Student: The target is a putative DNA-binding protein from Bacillaceae: MDQERWGRRIKAYRKLKGYTQVEFSDAIGVSLSIVGEIERGKRKPTKEFLERTVETLGVPLVELEPPHEK

The starting binder is an antibody Fv: VH: QVQLVQSGAEVKKPGASVKVSCKASGYTFTNYLINWMRQAPGQGLEWMGWINIRNGVITYADKFQGRVTFTLDTSISTAYMELSRLRSDDTAVYYCARQPFLPVPPRNALDIWGQGTLVTVSS VL: DVVMTQSPLSLPVTLGQPASISCRSSQSLVDEDGKTYLHWYLQKPGQSPQLLIYLVSNRFSGVPDRFSGSGSGTDFTLKISRVEAEDVGVYYCMQTRYNPRTFGQGTKLEIK

Modelled complex:
């Protein structure tokens, strides 16, 4: 559940910042297949993945994190 | 004036190691990836892997995993490739090339290449 | 690994005539964002490769407009509308959608 929400938000911010999935993969140093699985909600993003995403996109973790549902 | 300048030609015996340098100038070194390729005499180009200069993350092509090491000295804008346990079929010209990782032209392409470093491995 | 197959491997051309080089990939090079990760390089005799075309059809800065690229999915073409003496060398297509990054075998263009 949460990994699907994480994946959608990561994808949304990546696209907002103008990166293609390939370019994002290159920029954060994570394989394209792993990035794709995370964005599709098939893999949980690790702490390290999120840290690199925050650094690369210039988006604070609090904004990247899915809003808490009730 | 944007350029990558590589170290000079090397002659090595089988079993030795070689370390090739790639010095960047004329651009912000930390805004790019450095890719490494090689080209055996009379043959095509082969990708060996890359290093992300900003975060230090490395991807090696599986063929070279365990024999190749990429390192950096960002204080002198230089990337290094070391290939160990050399064999005669490692004889090639080795190239470094930069790749932007920002979403700007020339997007994902290798736009600047070093001049190449001939490594000859012979007994 | 994605196999990149070029044809022809040898291309003798008369000065001033057009030239066409084909490149085929074993997998689609289109990502989910619609970009196609195919680039063309020229390696002139005794030189390192130089970028000609990125993302199928975009000419790199300083590349003459007689060079053009086209294609989609798995089939790509580099065209030179009028071959000049400085166009001699080996042309490579390269894919950057997948790791390991892979090149075609090269097409050697010569003036006949």
């Amino acid at each position: 559940m949460d990994q699907e929400r994480w994946g959608r938000r990561i994808k949304a911010y990546r696209k907002l910042k103008g990166y293609t999935q390939v370019e994002f993969s290159d920029a954060i140093g994570v394989s394209l297949s792993i990035v794709g699985e995370i964005e599709r909600g098939k893999r949980k993003p690790t702490k390290e993945f999120l840290e690199r995403t925050v650094e690369t996109l210039g988006v604070p973790l609090v904004e990247l994190e899915p809003p808490h549902e009730k | 004036q944007v350029q990558l300048v590589q170290s000079g030609a090397e002659v090595k015996k089988p079993g030795a190691s070689v370390k090739v340098s790639c010095k960047a100038s004329g651009y912000t070194f930390t805004n790019y990836l450095i890719n490494w390729m090689r080209q055996a005499p009379g043959q095509g180009l082969e990708w060996m892997g890359w290093i992300n200069i900003r975060n230090g993350v490395i991807t090696y092509a599986d063929k070279f995993q365990g024999r190749v090491t990429f390192t950096l000295d960002t204080s002198i804008s230089t990337a290094y490739m070391e290939l160990s346990r050399l064999r005669s079929d490692d004889t090639a010209v080795y190239y470094c090339a930069r790749q932007p990782f920002l979403p700007v032209p020339p997007r994902n392409a290798l736009d600047i290449w070093g001049q190449g470093t001939l490594v000859t491995v012979s007994s | 690994d994605v196999v990149m197959t070029q044809s022809p491997l040898s291309l003798p051309v008369t000065l001033g005539q057009p030239a066409s080089i084909s490149c085929r990939s074993s997998q689609s090079l289109v990502d989910e964002d619609g970009k196609t990760y195919l680039h063309w390089y020229l390696q002139k005799p005794g030189q390192s490769p130089q970028l000609l075309i990125y993302l199928v059809s975009n000419r790199f800065s300083g590349v003459p407009d007689r060079f053009s690229g086209s294609g989609s999915g798995t089939d790509f073409t580099l065209k030179i509308s009028r071959v000049e003496a400085e166009d001699v060398g080996v042309y490579y297509c390269m894919q950057t959608r997948y790791n390991p990054r892979t090149f075609g075998q090269g097409t050697k263009l010569e003036i006949k």

Where do they meet?

Tutor: With each chain numbered sequentially, the site centers on target Gly18 to Gly29, a stretch of loop and helix carrying Val22 and the acidic Glu23 and Asp26. The target's basic Lys11, Arg14, Lys15 and Arg52 flank it. All structures and outcomes here are computed, not measured.

Student: What does light-chain Glu32 to Asp do?

Tutor: It is expected to hurt badly, so the start remains the parent, the design each step builds on. This CDR-L1 glutamate forms a salt bridge with target Lys11 and touches Gln21, though it lies near acidic Glu39. A shorter acid may reach Lys11 poorly in this setting, but the variant has no reliable placement to confirm that.

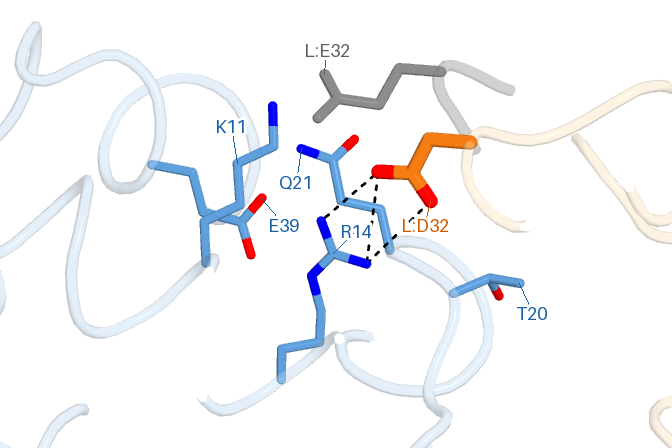
Light-chain Glu32 to Asp, with the old side chain gray, the new one orange, and target Lys11, Gln21 and Glu39 blue. Dashes in these pictures mark polar contacts in a single prediction; a bond that most other predictions lack is treated as absent in the text.

Student: And next door, light-chain Asp31 to Gln?

Tutor: That is predicted to destabilize the complex greatly. Aspartate rests against target Val22. Glutamine's contacts are uncertain, so its extra length and missing charge are only possible causes.

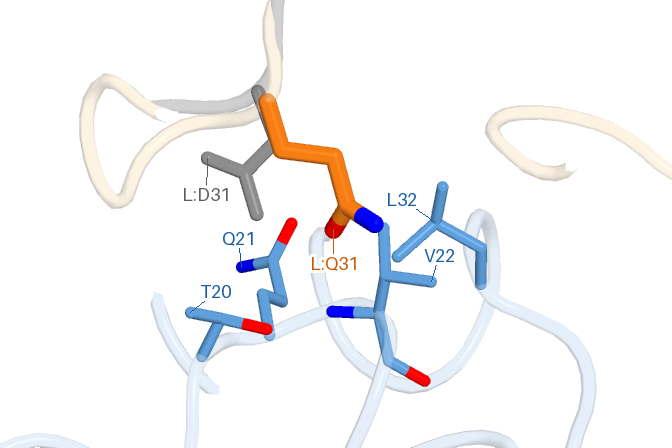
Light-chain Asp31 to Gln, overlaid on the parent's pose near target Val22.

Student: What about heavy-chain Arg107 to His, in CDR-H3?

Tutor: It is expected to hurt severely. Arginine pairs with target Glu23 and hydrogen-bonds to the Gly18 backbone. Shorter and mostly neutral, histidine may manage neither, although its position is unresolved.

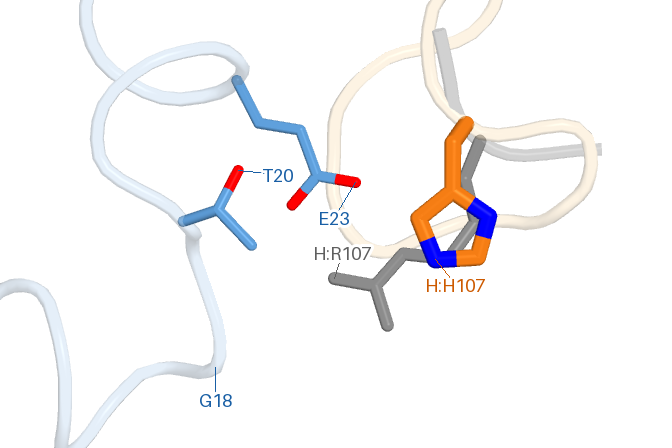
Heavy-chain Arg107 to His, overlaid on the parent's pose beside target Gly18 and Glu23.

Student: How does light-chain Asp33 to Tyr fare?

Tutor: The prediction is a less stable complex. Aspartate makes a salt bridge with target Arg14, touches Thr20 and hydrogen-bonds to the Gln21 backbone. Tyrosine cannot be placed reliably, but a bulky neutral ring plausibly disrupts that polar network.

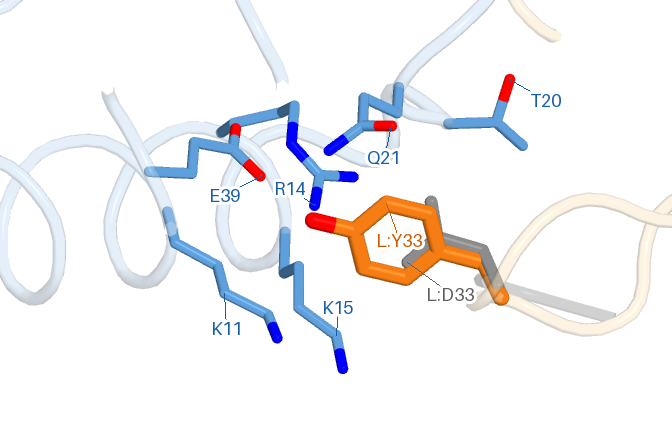
Light-chain Asp33 to Tyr, overlaid on the parent's pose near target Arg14, Thr20 and Gln21.

Student: In CDR-H2, what about heavy-chain Asn55 to Asp?

Tutor: Strong destabilization is predicted. Asparagine hydrogen-bonds to the backbone of target Ala27. No dependable arrangement emerges for aspartate, but it lacks the amide's hydrogen-bond donor, which a backbone carbonyl would need.

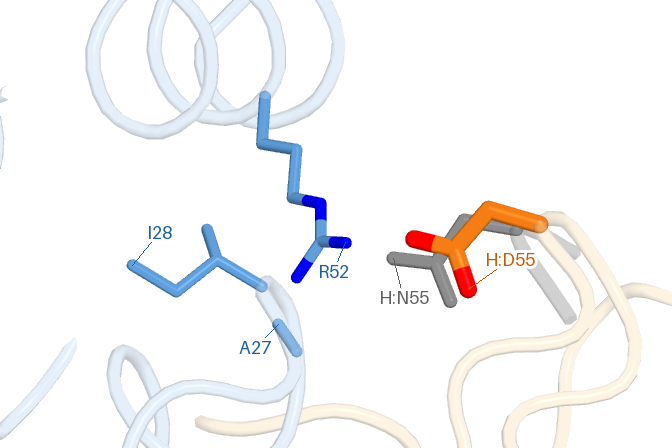
Heavy-chain Asn55 to Asp, overlaid on the parent's pose by target Ala27.

Student: And light-chain Tyr37 to Gln?

Tutor: That is expected to hurt. Tyrosine hydrogen-bonds to target Thr20 while lying against Val22. Glutamine's geometry is unclear; it can form hydrogen bonds, but probably cannot match the ring's reach and surface.

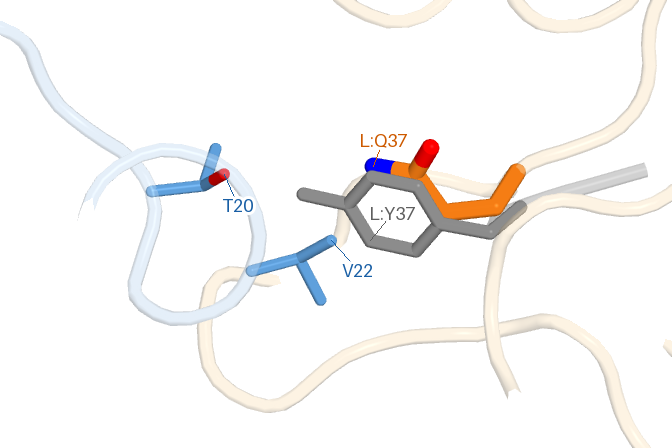
Light-chain Tyr37 to Gln, with target Thr20 and Val22.

Student: What if light-chain Asp31 goes to Leu?

Tutor: It is predicted to destabilize the complex, though less than glutamine. Leucine might seem suited to the contact with target Val22, yet it yields no trustworthy pose. Both replacements suggest that small size or negative charge matters here.

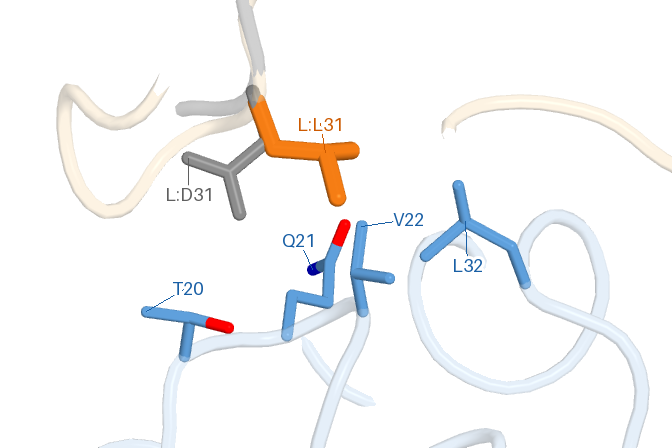
Light-chain Asp31 to Leu, overlaid on the parent's pose near target Thr20, Gln21 and Val22.

Student: How about heavy-chain Leu33 to Asp, in CDR-H1?

Tutor: This is expected to hurt, leaving the start as parent. Leucine only grazes target Asp26. The new contacts are unknown, but two neighboring acids could repel.

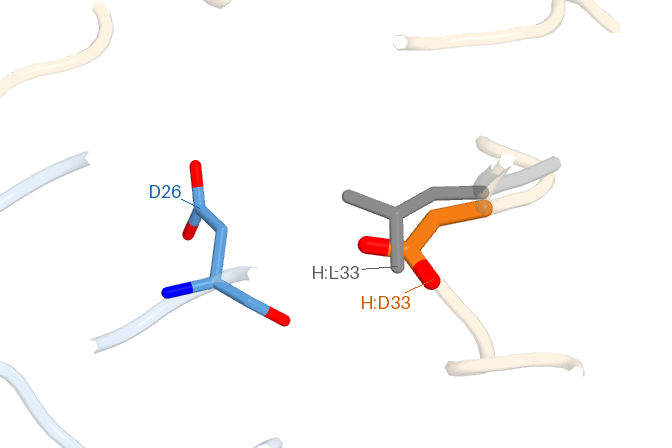
Heavy-chain Leu33 to Asp, with target Asp26.

Student: And light-chain Arg97 to Phe, in CDR-L3?

Tutor: It is predicted to stabilize the complex, and this becomes the parent. Arginine hardly meets target Val22 and Leu32, whereas phenylalanine settles against both, so a nonpolar ring probably suits this patch better. Elsewhere, heavy-chain Arg107 adds packing against target Glu23, while heavy-chain Trp50 and light-chain Asp31 lose theirs against target Asp26 and Val22, respectively.

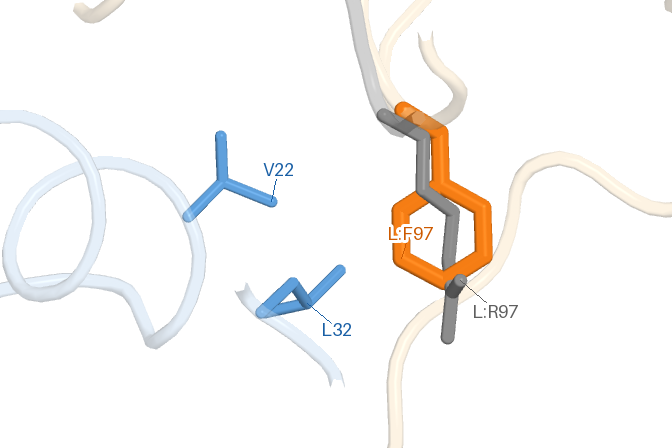
Light-chain Arg97 to Phe, with target Val22 and Leu32.

Student: What happens when heavy-chain Asn52 to His and Arg107 to His join light-chain Asp31 to Leu and Glu32 to Trp?

Tutor: Together they are expected to hurt greatly, so the parent stays. In it, heavy-chain Asn52 hydrogen-bonds to the target backbone at Asp26 and Ala27, and heavy-chain Arg107 holds target Gly18 and Glu23. Light-chain Asp31 skims target Thr20 and Gln21, while light-chain Glu32 now pairs with target Arg40. Several polar links may be lost, but the variant's pose is uncertain and no single change can be blamed.

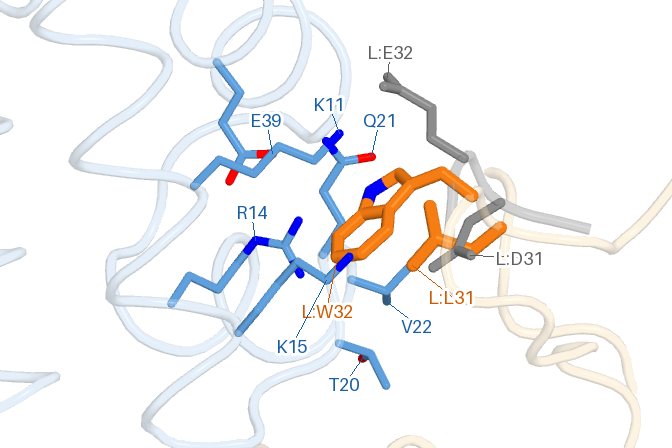
Light-chain Glu32 to Trp and Asp31 to Leu, overlaid on the parent's pose near target Lys11, Thr20 and Gln21.

Student: What about heavy-chain Leu33 to Phe?

Tutor: That is expected to help, and it is carried forward. Leucine by now rests on target Asp26, and phenylalanine covers Ala27 as well. Given aspartate's result, an uncharged packing surface seems preferable here. Heavy-chain Trp50 and light-chain Asp31 recover their packing and light-chain Glu32 pairs with target Lys11 again, although heavy-chain Asn52 and Gln99 lose hydrogen bonds to target Asp26.

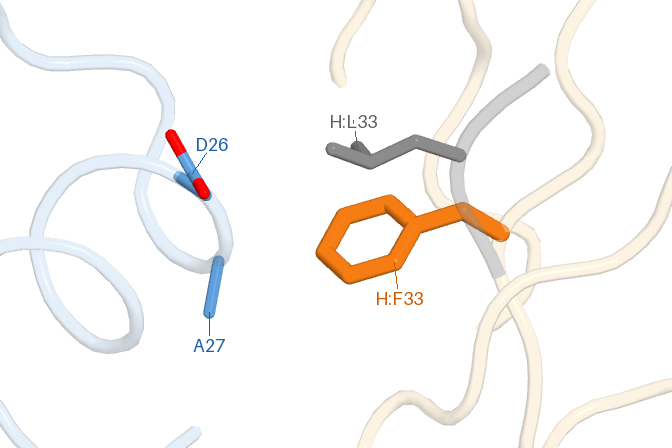
Heavy-chain Leu33 to Phe, with target Asp26 and Ala27.

Student: And heavy-chain Phe101 to Val, in CDR-H3?

Tutor: A more stable complex is predicted, making this the parent. Phenylalanine lies against target Ala27, while valine merely brushes Ala27 and Tyr19. Heavy-chain Asn108 gains contact with target Glu23, but light-chain Glu32 loses its bridge to target Lys11. These contacts do not readily explain the gain.

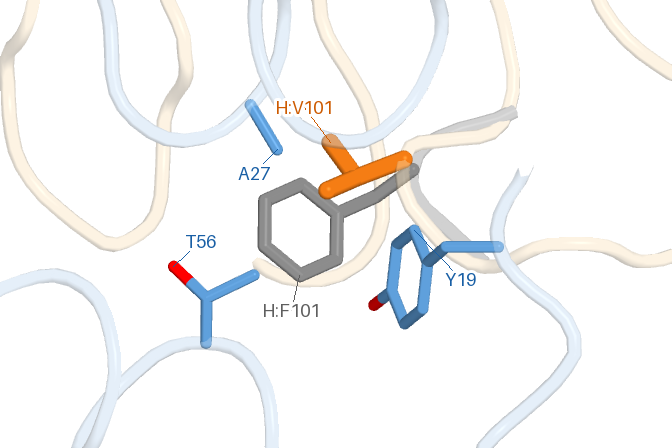
Heavy-chain Phe101 to Val, with target Tyr19, Ala27 and Thr56.

Student: What of heavy-chain Val57 to Leu and Arg107 to Asn, with light-chain Glu32 to Asp and Tyr98 to Gln?

Tutor: The combination is expected to help, and all four pass into the parent. Heavy-chain Leu57 keeps valine's contact with target Arg52 and adds Ile28. Heavy-chain Asn107 gives up arginine's salt bridge and backbone bond, instead hydrogen-bonding to target Glu23 and packing against it. Light-chain Asp32 pairs with target Lys11, where glutamate sits near the like-charged target Glu39. Neither residue at light-chain 98 makes a lasting target contact.

No change can take the credit alone. Light-chain Glu32 to Asp is expected to hurt badly by itself in the starting design, so its effect may depend on its surroundings, or the other changes may outweigh it.

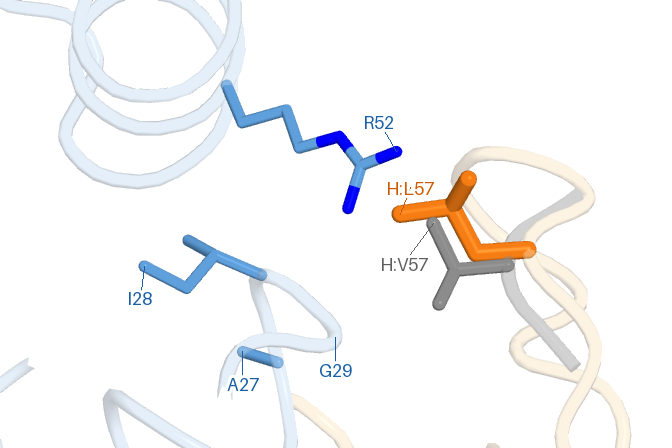
Heavy-chain Val57 to Leu, with target Ile28 and Arg52.

Student: How does heavy-chain Asn52 to Asp fare?

Tutor: It is predicted to destabilize the complex sharply and is dropped. This CDR-H2 asparagine hydrogen-bonds to the backbone of target Ala27. Aspartate's placement is unsettled, but losing a donor and adding charge near target Asp26 could both be costly.

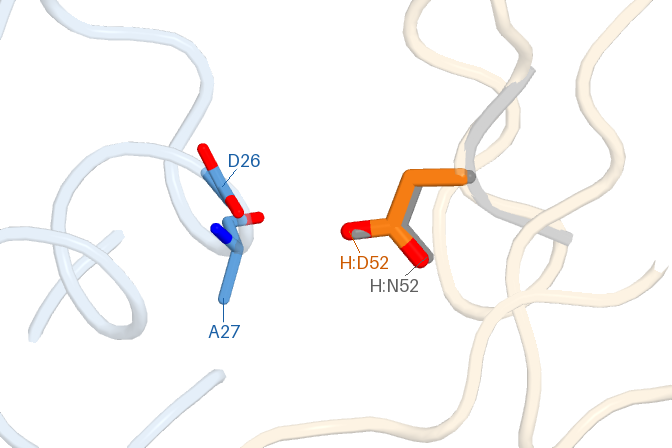
Heavy-chain Asn52 to Asp, overlaid on the parent's pose by target Asp26 and Ala27.

Student: And heavy-chain Trp50 to Lys?

Tutor: That step is expected to hurt, so tryptophan stays. Lysine trades the CDR-H2 ring's packing against target Asp26 for a salt bridge, and light-chain Asp31 loses a hydrogen bond to the target Gln21 backbone. The charge pair apparently does not repay the lost surface.

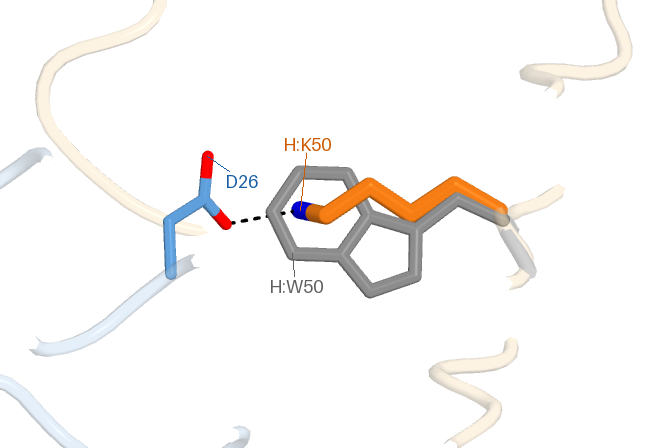
Heavy-chain Trp50 to Lys, with target Asp26.

Student: Which design comes out best?

Tutor: The current parent, whose interface is confidently modelled and whose complex is predicted to be far more stable than the start's: VH: QVQLVQSGAEVKKPGASVKVSCKASGYTFTNYFINWMRQAPGQGLEWMGWINIRNGLITYADKFQGRVTFTLDTSISTAYMELSRLRSDDTAVYYCARQPVLPVPPNNALDIWGQGTLVTVSS VL: DVVMTQSPLSLPVTLGQPASISCRSSQSLVDDDGKTYLHWYLQKPGQSPQLLIYLVSNRFSGVPDRFSGSGSGTDFTLKISRVEAEDVGVYYCMQTFQNPRTFGQGTKLEIK

It carries heavy-chain Phe33, Leu57, Val101 and Asn107, with light-chain Asp32, Phe97 and Gln98.

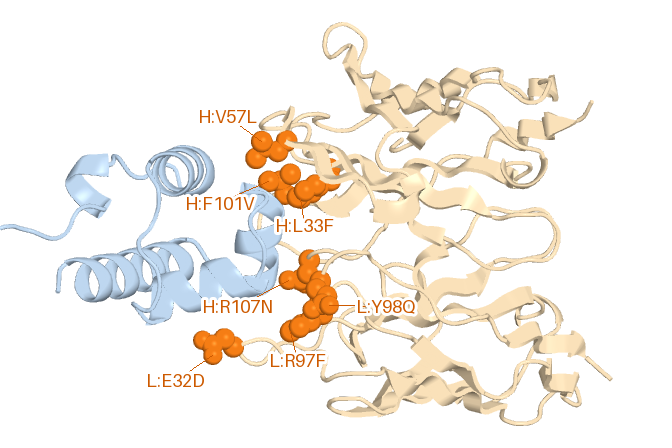
The final complex, with the target pale blue, the binder pale orange and side chains that differ from the start as orange spheres.

Student: So what does this target want from a binder?

Tutor: The predictions favor acids at light-chain 32 and 33, facing target Lys11, Arg14 and Lys15, and a small acid at light-chain 31 along target Thr20 to Val22. They favor rings around target Val22: light-chain Tyr37, which also hydrogen-bonds, and light-chain Phe97, which reaches target Leu32.

Around target Asp26, they favor packing from heavy-chain Phe33 and Trp50, while heavy-chain Gln99 and Asn108 and light-chain Arg101 supply polar partners. Amides at heavy-chain 52 and 55 suit the target Ala27 backbone, and valine is preferred to phenylalanine at heavy-chain 101. Heavy-chain Leu57 and Asn107 are supported only as part of a combination.

The predictions argue against aspartate at heavy-chain 33, 52 or 55, histidine at heavy-chain 107, larger neutral residues at light-chain 31 or 33, and trading the rings of heavy-chain Trp50 or light-chain Tyr37 for flexible polar side chains.